# A Nanobody Against Acetyl-CoA Carboxylase

A phenylalanine in a loop just beyond a helix marks this site on acetyl-CoA carboxylase from Lacticaseibacillus. Our binder is a nanobody with three binding loops, CDR1 to CDR3. Every structure and binding effect described here is a computational prediction, not a measurement.

Target sequence: MDKIELSKYSQVIYARAQELFTKHRNTRYWLTVVNERYDQQFNFFFNIVPRGQRHKSIPLHTLERYSLPLLERTVAELRSVLPVTYEFVGFTGMTWPESGRVIQYRREFDE

Starting nanobody: QVQLVESGGGLVQPGRSLRLSCAASGYTLSFLGVAWYRQAPGKQRELVASILSTGSTDYADSVKGRFTISRDNGKNTVYLQMNSLKPEDTAVYYCNVILSDYWGQGTQVTVSS

Folding the sequences together gives this model.
């Protein structure tokens, strides 16, 4: 059997995101990863905007293993089953250790 | 790559039952949520039922009490048991990994006298 399994971190994140799945049509979803440098952890937030409703941002999971290689692998796995836009906050000037690419972020304060 | 194949559709008389299957390859479904949608001619695709990786289920109001979604992780398959079928249930039924772009090709269900 040539089946791909998600790591435990990806499984938890996906499981919590699917609980927020709604039967409302035209709902936008995207995921935000926040680098909490003080607490040395990565926080995952799921963003939901149902048609005609305001934006909700729901915490999914905290990755307490503060490892950028682990984060890179977790995100790569998640993209395969959760193909939404990913935003990375608090990663200014950082690069992914395996791919070497600059970690993109959305607009931050005074940047 | 996740591939989904629906089966079990057909032509049946009102009041009868059908069981649809959504078999997956490329991923272990036990860690994924699956939803059944249907689309009748000229209508928008609508959510029929969903089952989360935890086993939690939800249903459209129009099918509650008649349809049951279930999962067999040993067979990497999700089922939709459709009882007391009505002409209004006539549609192409699709399975989908929740929050993903993975869809099956669909299976036709026709309920007619």
């Amino acid at each position: 059997m040539d089946k791909i399994e998600l790591s435990k971190y990806s499984q938890v994140i996906y499981a919590r995101a699917q609980e927020l799945f709604t039967k409302h049509r035209n709902t936008r979803y995207w995921l935000t990863v926040v680098n909490e440098r003080y607490d040395q952890q990565f926080n995952f937030f799921f963003n939901i905007v149902p048609r005609g409703q305001r934006h909700k941002s729901i915490p999914l999971h905290t990755l307490e293993r503060y490892s950028l290689p682990l984060l890179e692998r977790t995100v790569a796995e998640l993209r395969s089953v959760l193909p939404v836009t990913y935003e990375f906050v608090g990663f200014t000037g950082m690069t992914w250790p395996e791919s070497g690419r600059v970690i993109q972020y959305r607009r931050e304060f005074d940047e | 790559q996740v591939q989904l194949v629906e089966s079990g559709g057909g032509l049946v008389q009102p009041g009868r039952s059908l069981r649809l299957s959504c078999a997956a390859s490329g991923y272990t479904l036990s860690f994924l949520g699956v939803a059944w949608y249907r689309q009748a001619p000229g209508k928008q695709r609508e959510l029929v039922a969903s089952i989360l990786s935890t086993g939690s289920t939800d249903y459209a109001d129009s099918v509650k009490g008649r349809f049951t979604i279930s999962r067999d992780n040993g067979k990497n398959t999700v089922y939709l048991q459709m009882n007391s079928l009505k002409p209004e249930d006539t549609a192409v039924y699709y399975c989908n990994v929740i929050l993903s772009d993975y869809w099956g090709q669909g299976t036709q269900v026709t309920v007619s006298s």

Numbering runs sequentially along each chain, without an antibody scheme. All swaps are in the binder, and each variant is built on and compared with the current lead, initially the starting design.

## 1. Y27P/G33I/D101K

The predicted consequence of Y27P/G33I/D101K is greatly weakened binding. In the lead, Tyr27 rests against target Ile4, Leu6 and Val81, Gly33's backbone hydrogen-bonds to target Tyr14 and Gln18, and Asp101 touches target Pro83. The variant has no reliable bound structure, so we cannot apportion blame.

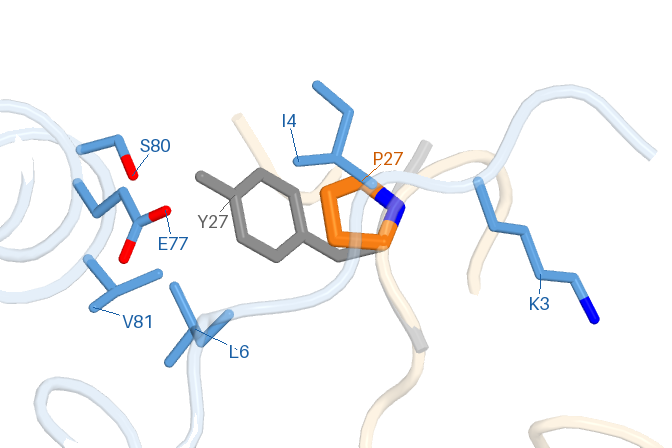
Y27P overlaid on the lead's pose near target Ile4, Leu6 and Val81, with the old side chain gray, the new orange and target residues blue. The close-ups each come from a single predicted structure, whose polar contacts are dashed; only those that persist from model to model count as bonds in the text.

## 2. L32Q

Scoring L32Q suggests much poorer binding, and no convincing pose emerges. Leu32 in CDR1 lies against target Tyr14 and Val81, a greasy patch that probably accommodates a polar amide badly.

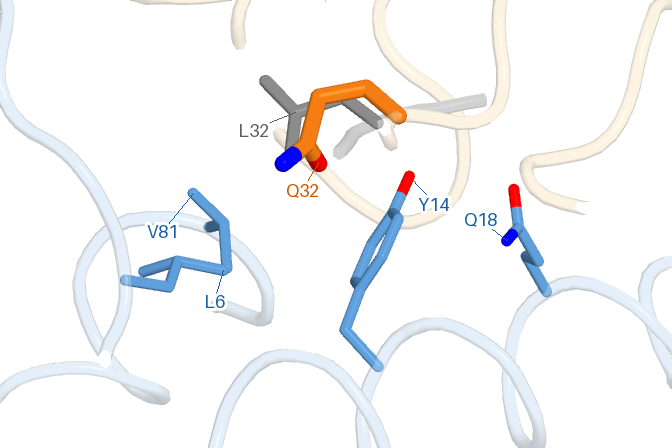
L32Q overlaid on the lead's pose beside target Tyr14 and Val81.

## 3. L52M/L99I/S100T

The computed binding call for L52M/L99I/S100T is a large loss, without a trustworthy pose. Leu52 originally meets target Gln18 and Glu19, while Leu99 in CDR3 fills a pocket of target Ala17, Phe21, Tyr29, Phe46 and Leu82. Branching near the backbone at 99 and 100 may spoil that fit.

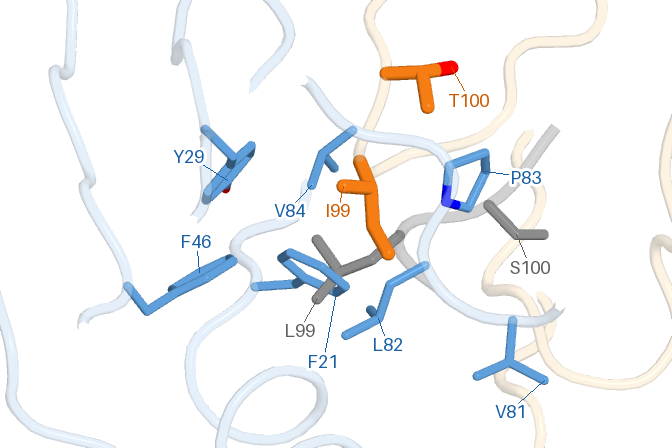
L99I/S100T near target Phe21, Tyr29, Phe46 and Leu82.

## 4. Y27I/T28W/S100Y

Variant Y27I/T28W/S100Y has far lower predicted affinity than the current lead. It removes Tyr27's ring and adds bulk at Thr28, whose backbone pairs with target Ile4, and at Ser100, which grazes target Val81. The placement is too uncertain to say which matters.

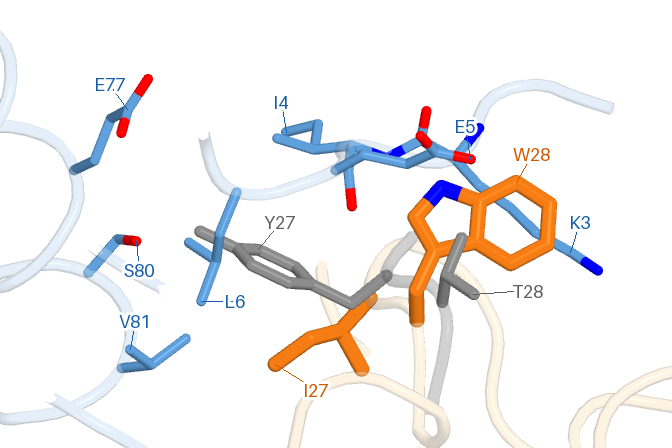
Y27I/T28W overlaid on the lead's pose near target Ile4, Leu6 and Ser80.

## 5. G33E/V97I/L99V/S100F

The modelled consequence of G33E/V97I/L99V/S100F is sharply weakened binding, with no dependable pose. Valine may underfill Leu99's pocket, and glutamate may crowd Gly33's approach to the target helix. Val97 and Ser100 make only glancing contacts in the lead.

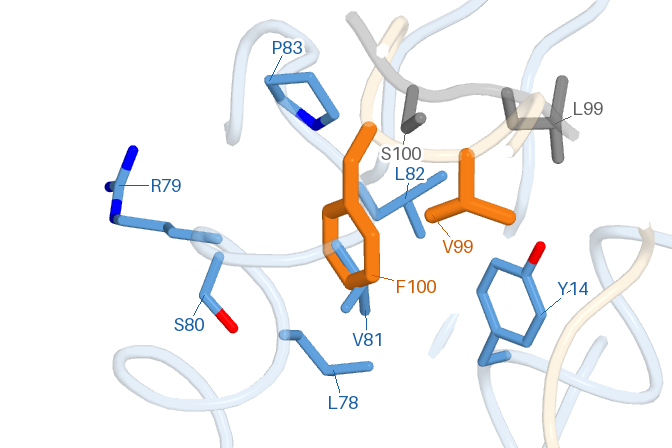
L99V/S100F overlaid on the lead's pose near target Val81, Leu82 and Pro83.

## 6. L32I

Scoring L32I predicts poorer binding. Isoleucine still touches target Tyr14 and Val81, but binder Tyr27 loses target Leu6 and its hydrogen bond to Ser80, and framework Asn76 leaves target Lys3. The different branching apparently disturbs the surrounding loop.

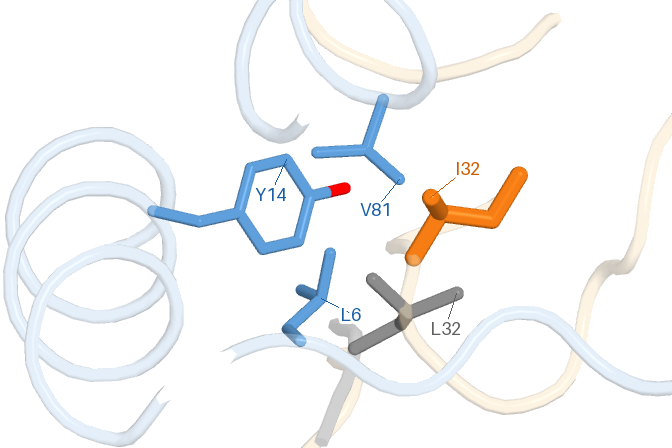
L32I beside target Leu6, Tyr14 and Val81.

## 7. G33R/L52Y/S100R/D101P

The predicted binding call for G33R/L52Y/S100R/D101P is a heavy loss, and the complex cannot be placed reliably. Larger side chains at 33 and 52 may compete for room around target Gln18, while proline constrains CDR3 near target Pro83.

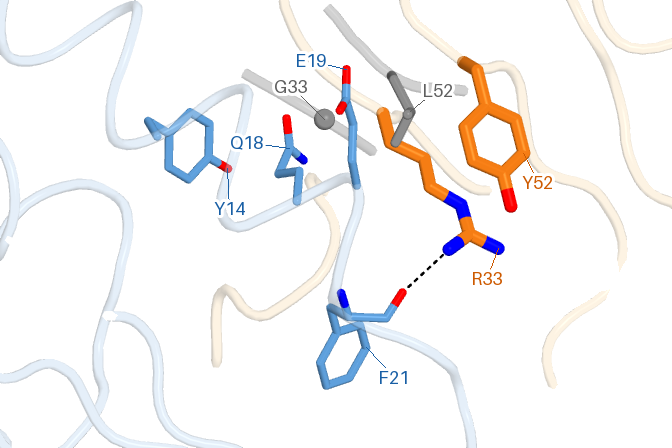
G33R/L52Y near target Tyr14, Gln18 and Glu19.

## 8. T28A/T54S/L99F

Variant T28A/T54S/L99F has higher predicted affinity and becomes the current lead. Phe99 keeps all of leucine's pocket partners and adds target Gln18. Ala28 retains the backbone bond to target Ile4 and picks up Lys3, while Ser54 brushes target Glu19. An aromatic ring plausibly suits this aromatic pocket, although the three swaps share the credit.

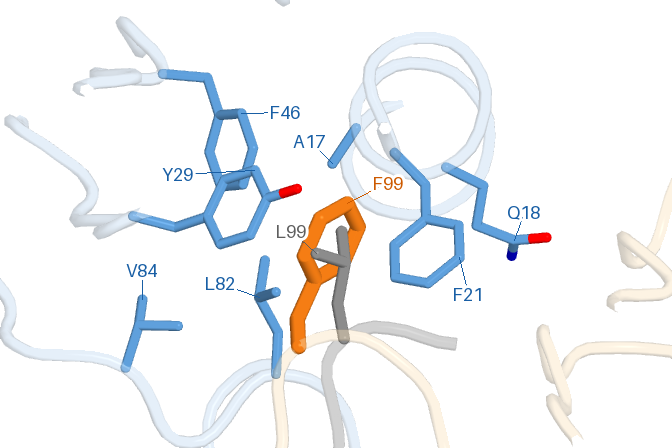
L99F among target Ala17, Gln18, Phe21, Tyr29, Phe46 and Leu82.

## 9. A28S

The expected consequence of A28S is preserved binding, so alanine stays. Serine only skims target Lys3, Ile4 and Glu5, without alanine's steady backbone bond. These edge contacts seem to contribute little.

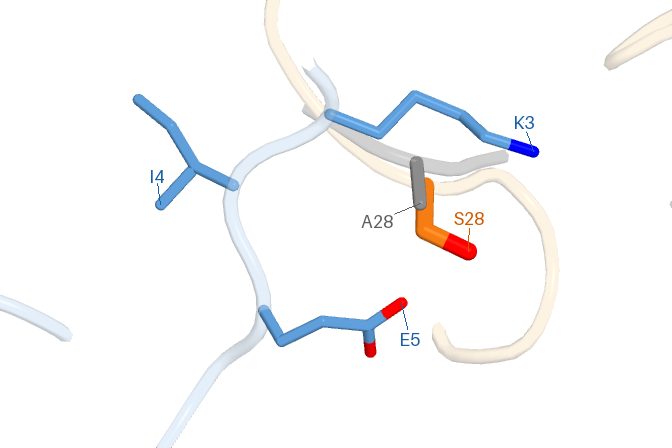
A28S beside target Lys3, Ile4 and Glu5.

## 10. L52R

Scoring L52R predicts better binding, and we carry it forward. In CDR2, arginine keeps leucine's packing against target Gln18 and Glu19 and adds hydrogen bonds to the backbone of Gln18 and Phe21. Binder Ser56 also bonds to target Glu19, and the salt bridge with target Lys23 passes from binder Asp58 to Asp61. Helix ends expose carbonyl oxygens, which probably suit arginine's long, positive, hydrogen-donating side chain.

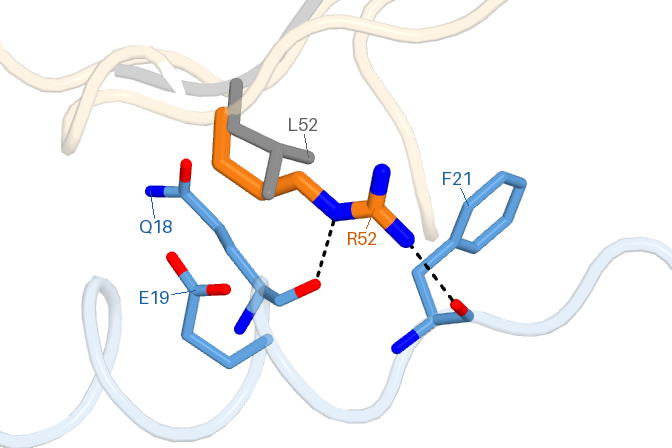
L52R with target Gln18, Glu19 and Phe21.

## 11. L32I/S54N/I98V

The computed binding call for L32I/S54N/I98V is a large loss. Asn54 drops serine's hydrogen bond to target Glu19, and the shorter Val98 keeps target Phe21 but loses Gln18. Ile32 still meets target Val81, yet CDR1's backbone bonds to target Ile4 disappear. L32I is unfavorable alone in variant 6, so it probably contributes.

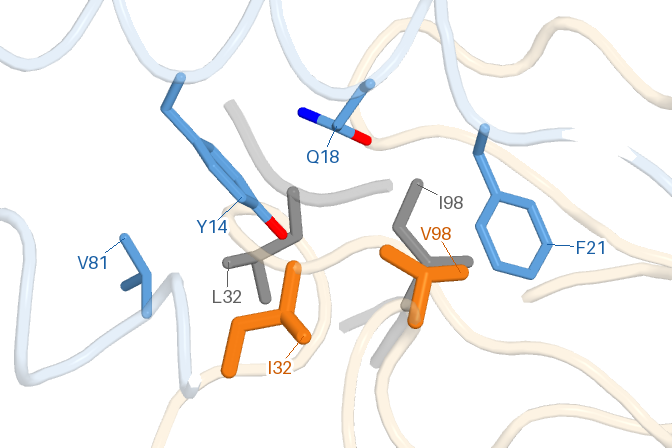
I98V/L32I near target Tyr14, Gln18, Phe21 and Val81.

## 12. S56R

Variant S56R has similar predicted affinity to the current lead and is not kept. Serine's hydrogen bond to target Glu19 becomes a salt bridge plus a bond to its backbone. Exposed charge pairs often gain little over water, which may explain the tie.

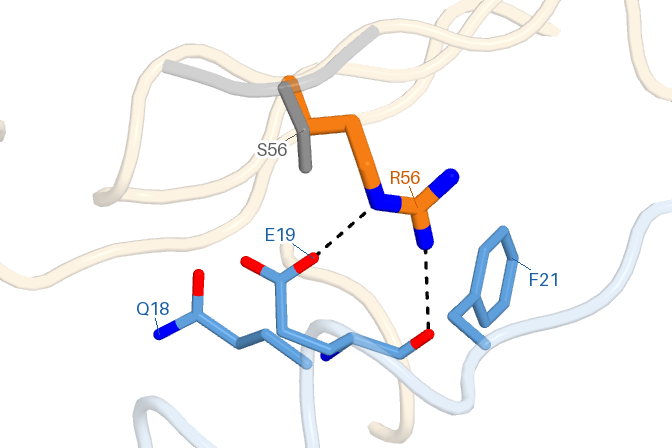
S56R near target Gln18, Glu19 and Phe21.

## 13. Y27L

The predicted consequence of Y27L is weakened binding. Tyrosine packs against target Ile4 and Val81 and hydrogen-bonds to Ser80, whereas leucine merely grazes target Asp2. Binder Gly26 and Ala28 also lose their backbone bonds, suggesting that the ring helps seat CDR1.

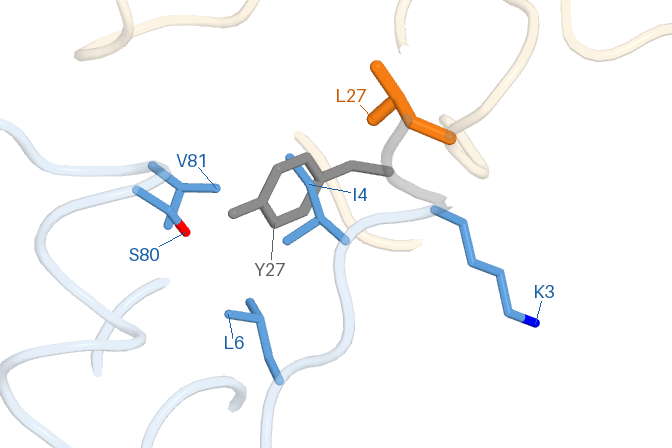
Y27L near target Ile4, Ser80 and Val81.

## 14. F31I

Scoring F31I predicts essentially unchanged binding, and the lead stands. Isoleucine gives up target Glu5 and Gln11 but retains Leu6 and the backbone bond to Gln18. This CDR1 position evidently does not need a ring.

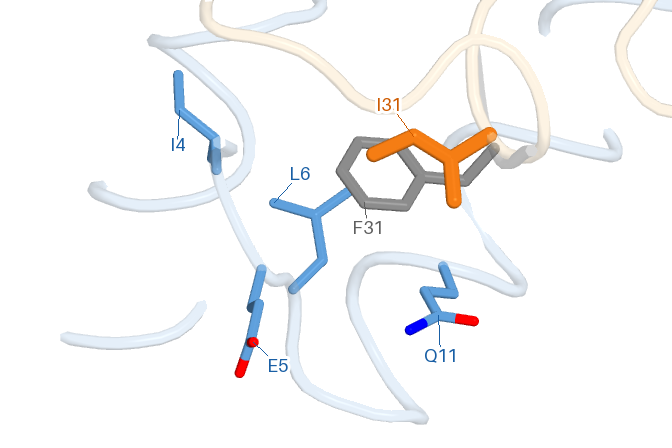
F31I near target Glu5, Leu6 and Gln11.

## 15. A28M/F31N/L32I/S100R

The modelled binding call for A28M/F31N/L32I/S100R is a loss. Asn31 abandons phenylalanine's contacts, Met28 loses the backbone bond to target Ile4, and binder Tyr27 leaves target Ser80 and Val81. Ile32 and Arg100 keep their predecessors' partners, target Val81 and Pro83. A loosened CDR1 is the likely cause.

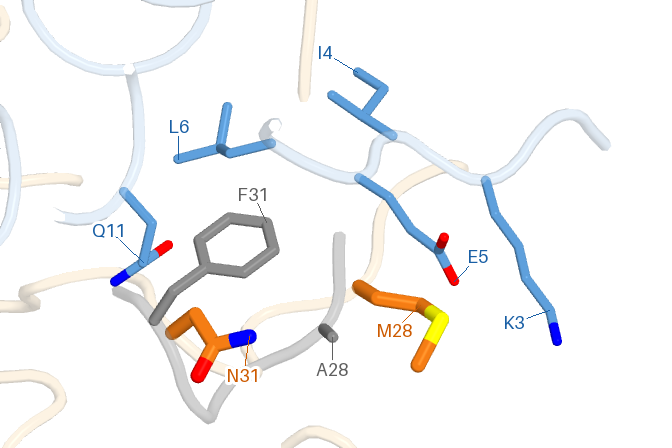
F31N/A28M near target Lys3, Ile4, Leu6 and Gln11.

## 16. F31I/L32Y/V34I/S56R

Variant F31I/L32Y/V34I/S56R has higher predicted affinity and takes over as the current lead. Tyr32 trades target Val81 for Ile4 and Tyr14, Ile31 touches target Gln11, and Ile34, like valine, makes no lasting contact. Arg56 forms a salt bridge with target Glu19, which binder Ser53 and Ser54 also engage. These gains apparently outweigh Tyr27's lost contacts with target Ser80 and Val81.

Because F31I and S56R are each neutral alone, Tyr32 is a tempting explanation, but Ile34 or cooperation among the swaps could also be responsible.

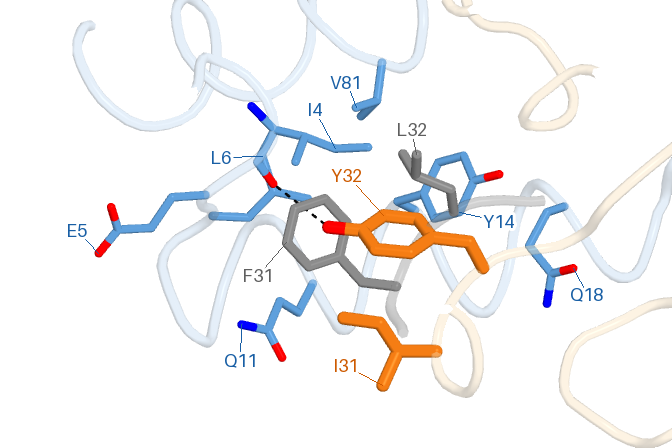
F31I/L32Y near target Ile4, Gln11, Tyr14 and Val81.

## 17. Y32M/G33T/R52I/Y59E

The expected consequence of Y32M/G33T/R52I/Y59E is greatly weakened binding, with no credible pose. The variant removes Tyr32's ring and Arg52's hydrogen-bonding tip, adds a side chain at Gly33 beside target Gln18, and replaces Tyr59, which only brushes target Lys23. Their effects cannot be separated.

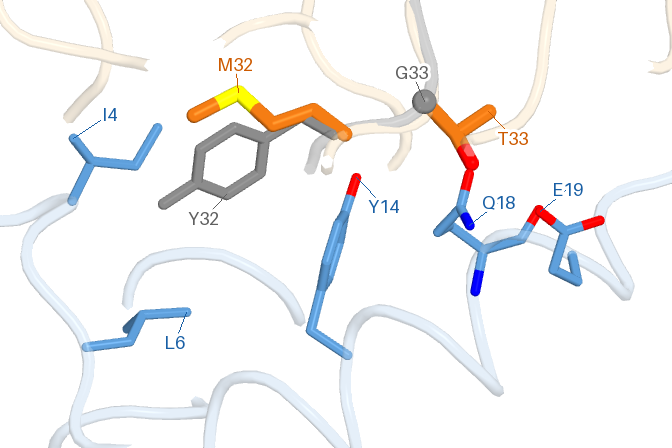
Y32M/G33T overlaid on the lead's pose near target Ile4, Tyr14 and Gln18.

## 18. A28S/I31F/R52L/F99L

Scoring A28S/I31F/R52L/F99L predicts poorer binding. Leu52 loses arginine's bond to the target Phe21 backbone, and binder Ser53 and Ser54 lose bonds to target Glu19. Leu99 keeps phenylalanine's partners, Phe31 still meets target Gln11, and position 28 stays out of steady contact. Given variant 10, losing Arg52 probably explains part of the decline.

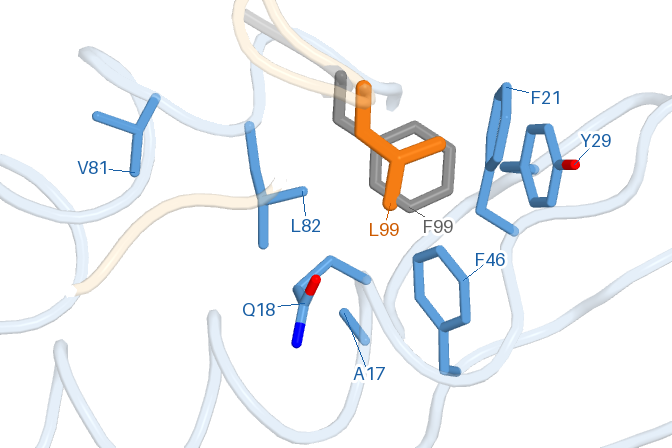
F99L among target Ala17, Phe21, Tyr29, Phe46 and Leu82.

## What the target asks for

The best design is variant 16, carrying T28A/F31I/L32Y/V34I/L52R/T54S/S56R/L99F. It has a confidently modelled interface and is predicted to bind far better than the start.

Final nanobody: QVQLVESGGGLVQPGRSLRLSCAASGYALSIYGIAWYRQAPGKQRELVASIRSSGRTDYADSVKGRFTISRDNGKNTVYLQMNSLKPEDTAVYYCNVIFSDYWGQGTQVTVSS

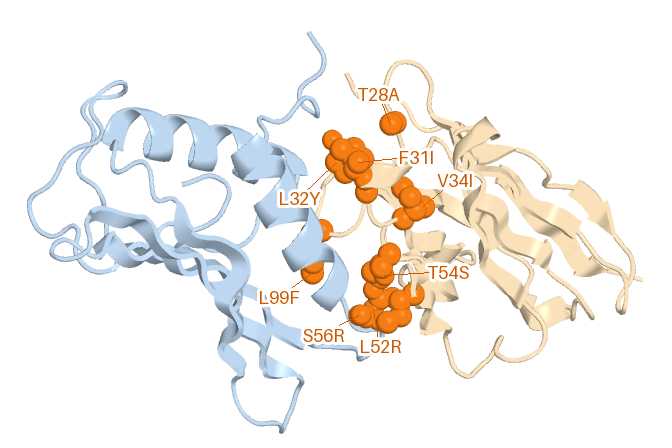
The final complex, with the target pale blue, the binder pale orange and side chains that differ from the start as orange spheres.

The predictions favor a large hydrophobic side chain at binder position 99, phenylalanine in the best design, filling the pocket by target Phe21, with Ile98 alongside. At target Gln18 and Glu19 they favor hydrogen-bond donors: Arg52 has the clearest support, accompanied by Ser53 and Ser54, while Arg56 is neutral alone. In CDR1 they favor tyrosine at 27 and, less certainly, at 32, covering target Ile4 and Tyr14. Position 28 accepts alanine or serine, and 31 accepts phenylalanine or isoleucine.

The predictions disfavor glutamine or isoleucine at 32 and leucine at 27. Replacing Gly33, or putting isoleucine or valine at 99, always accompanies a large predicted loss, though only in combinations, so both are cautions rather than rules.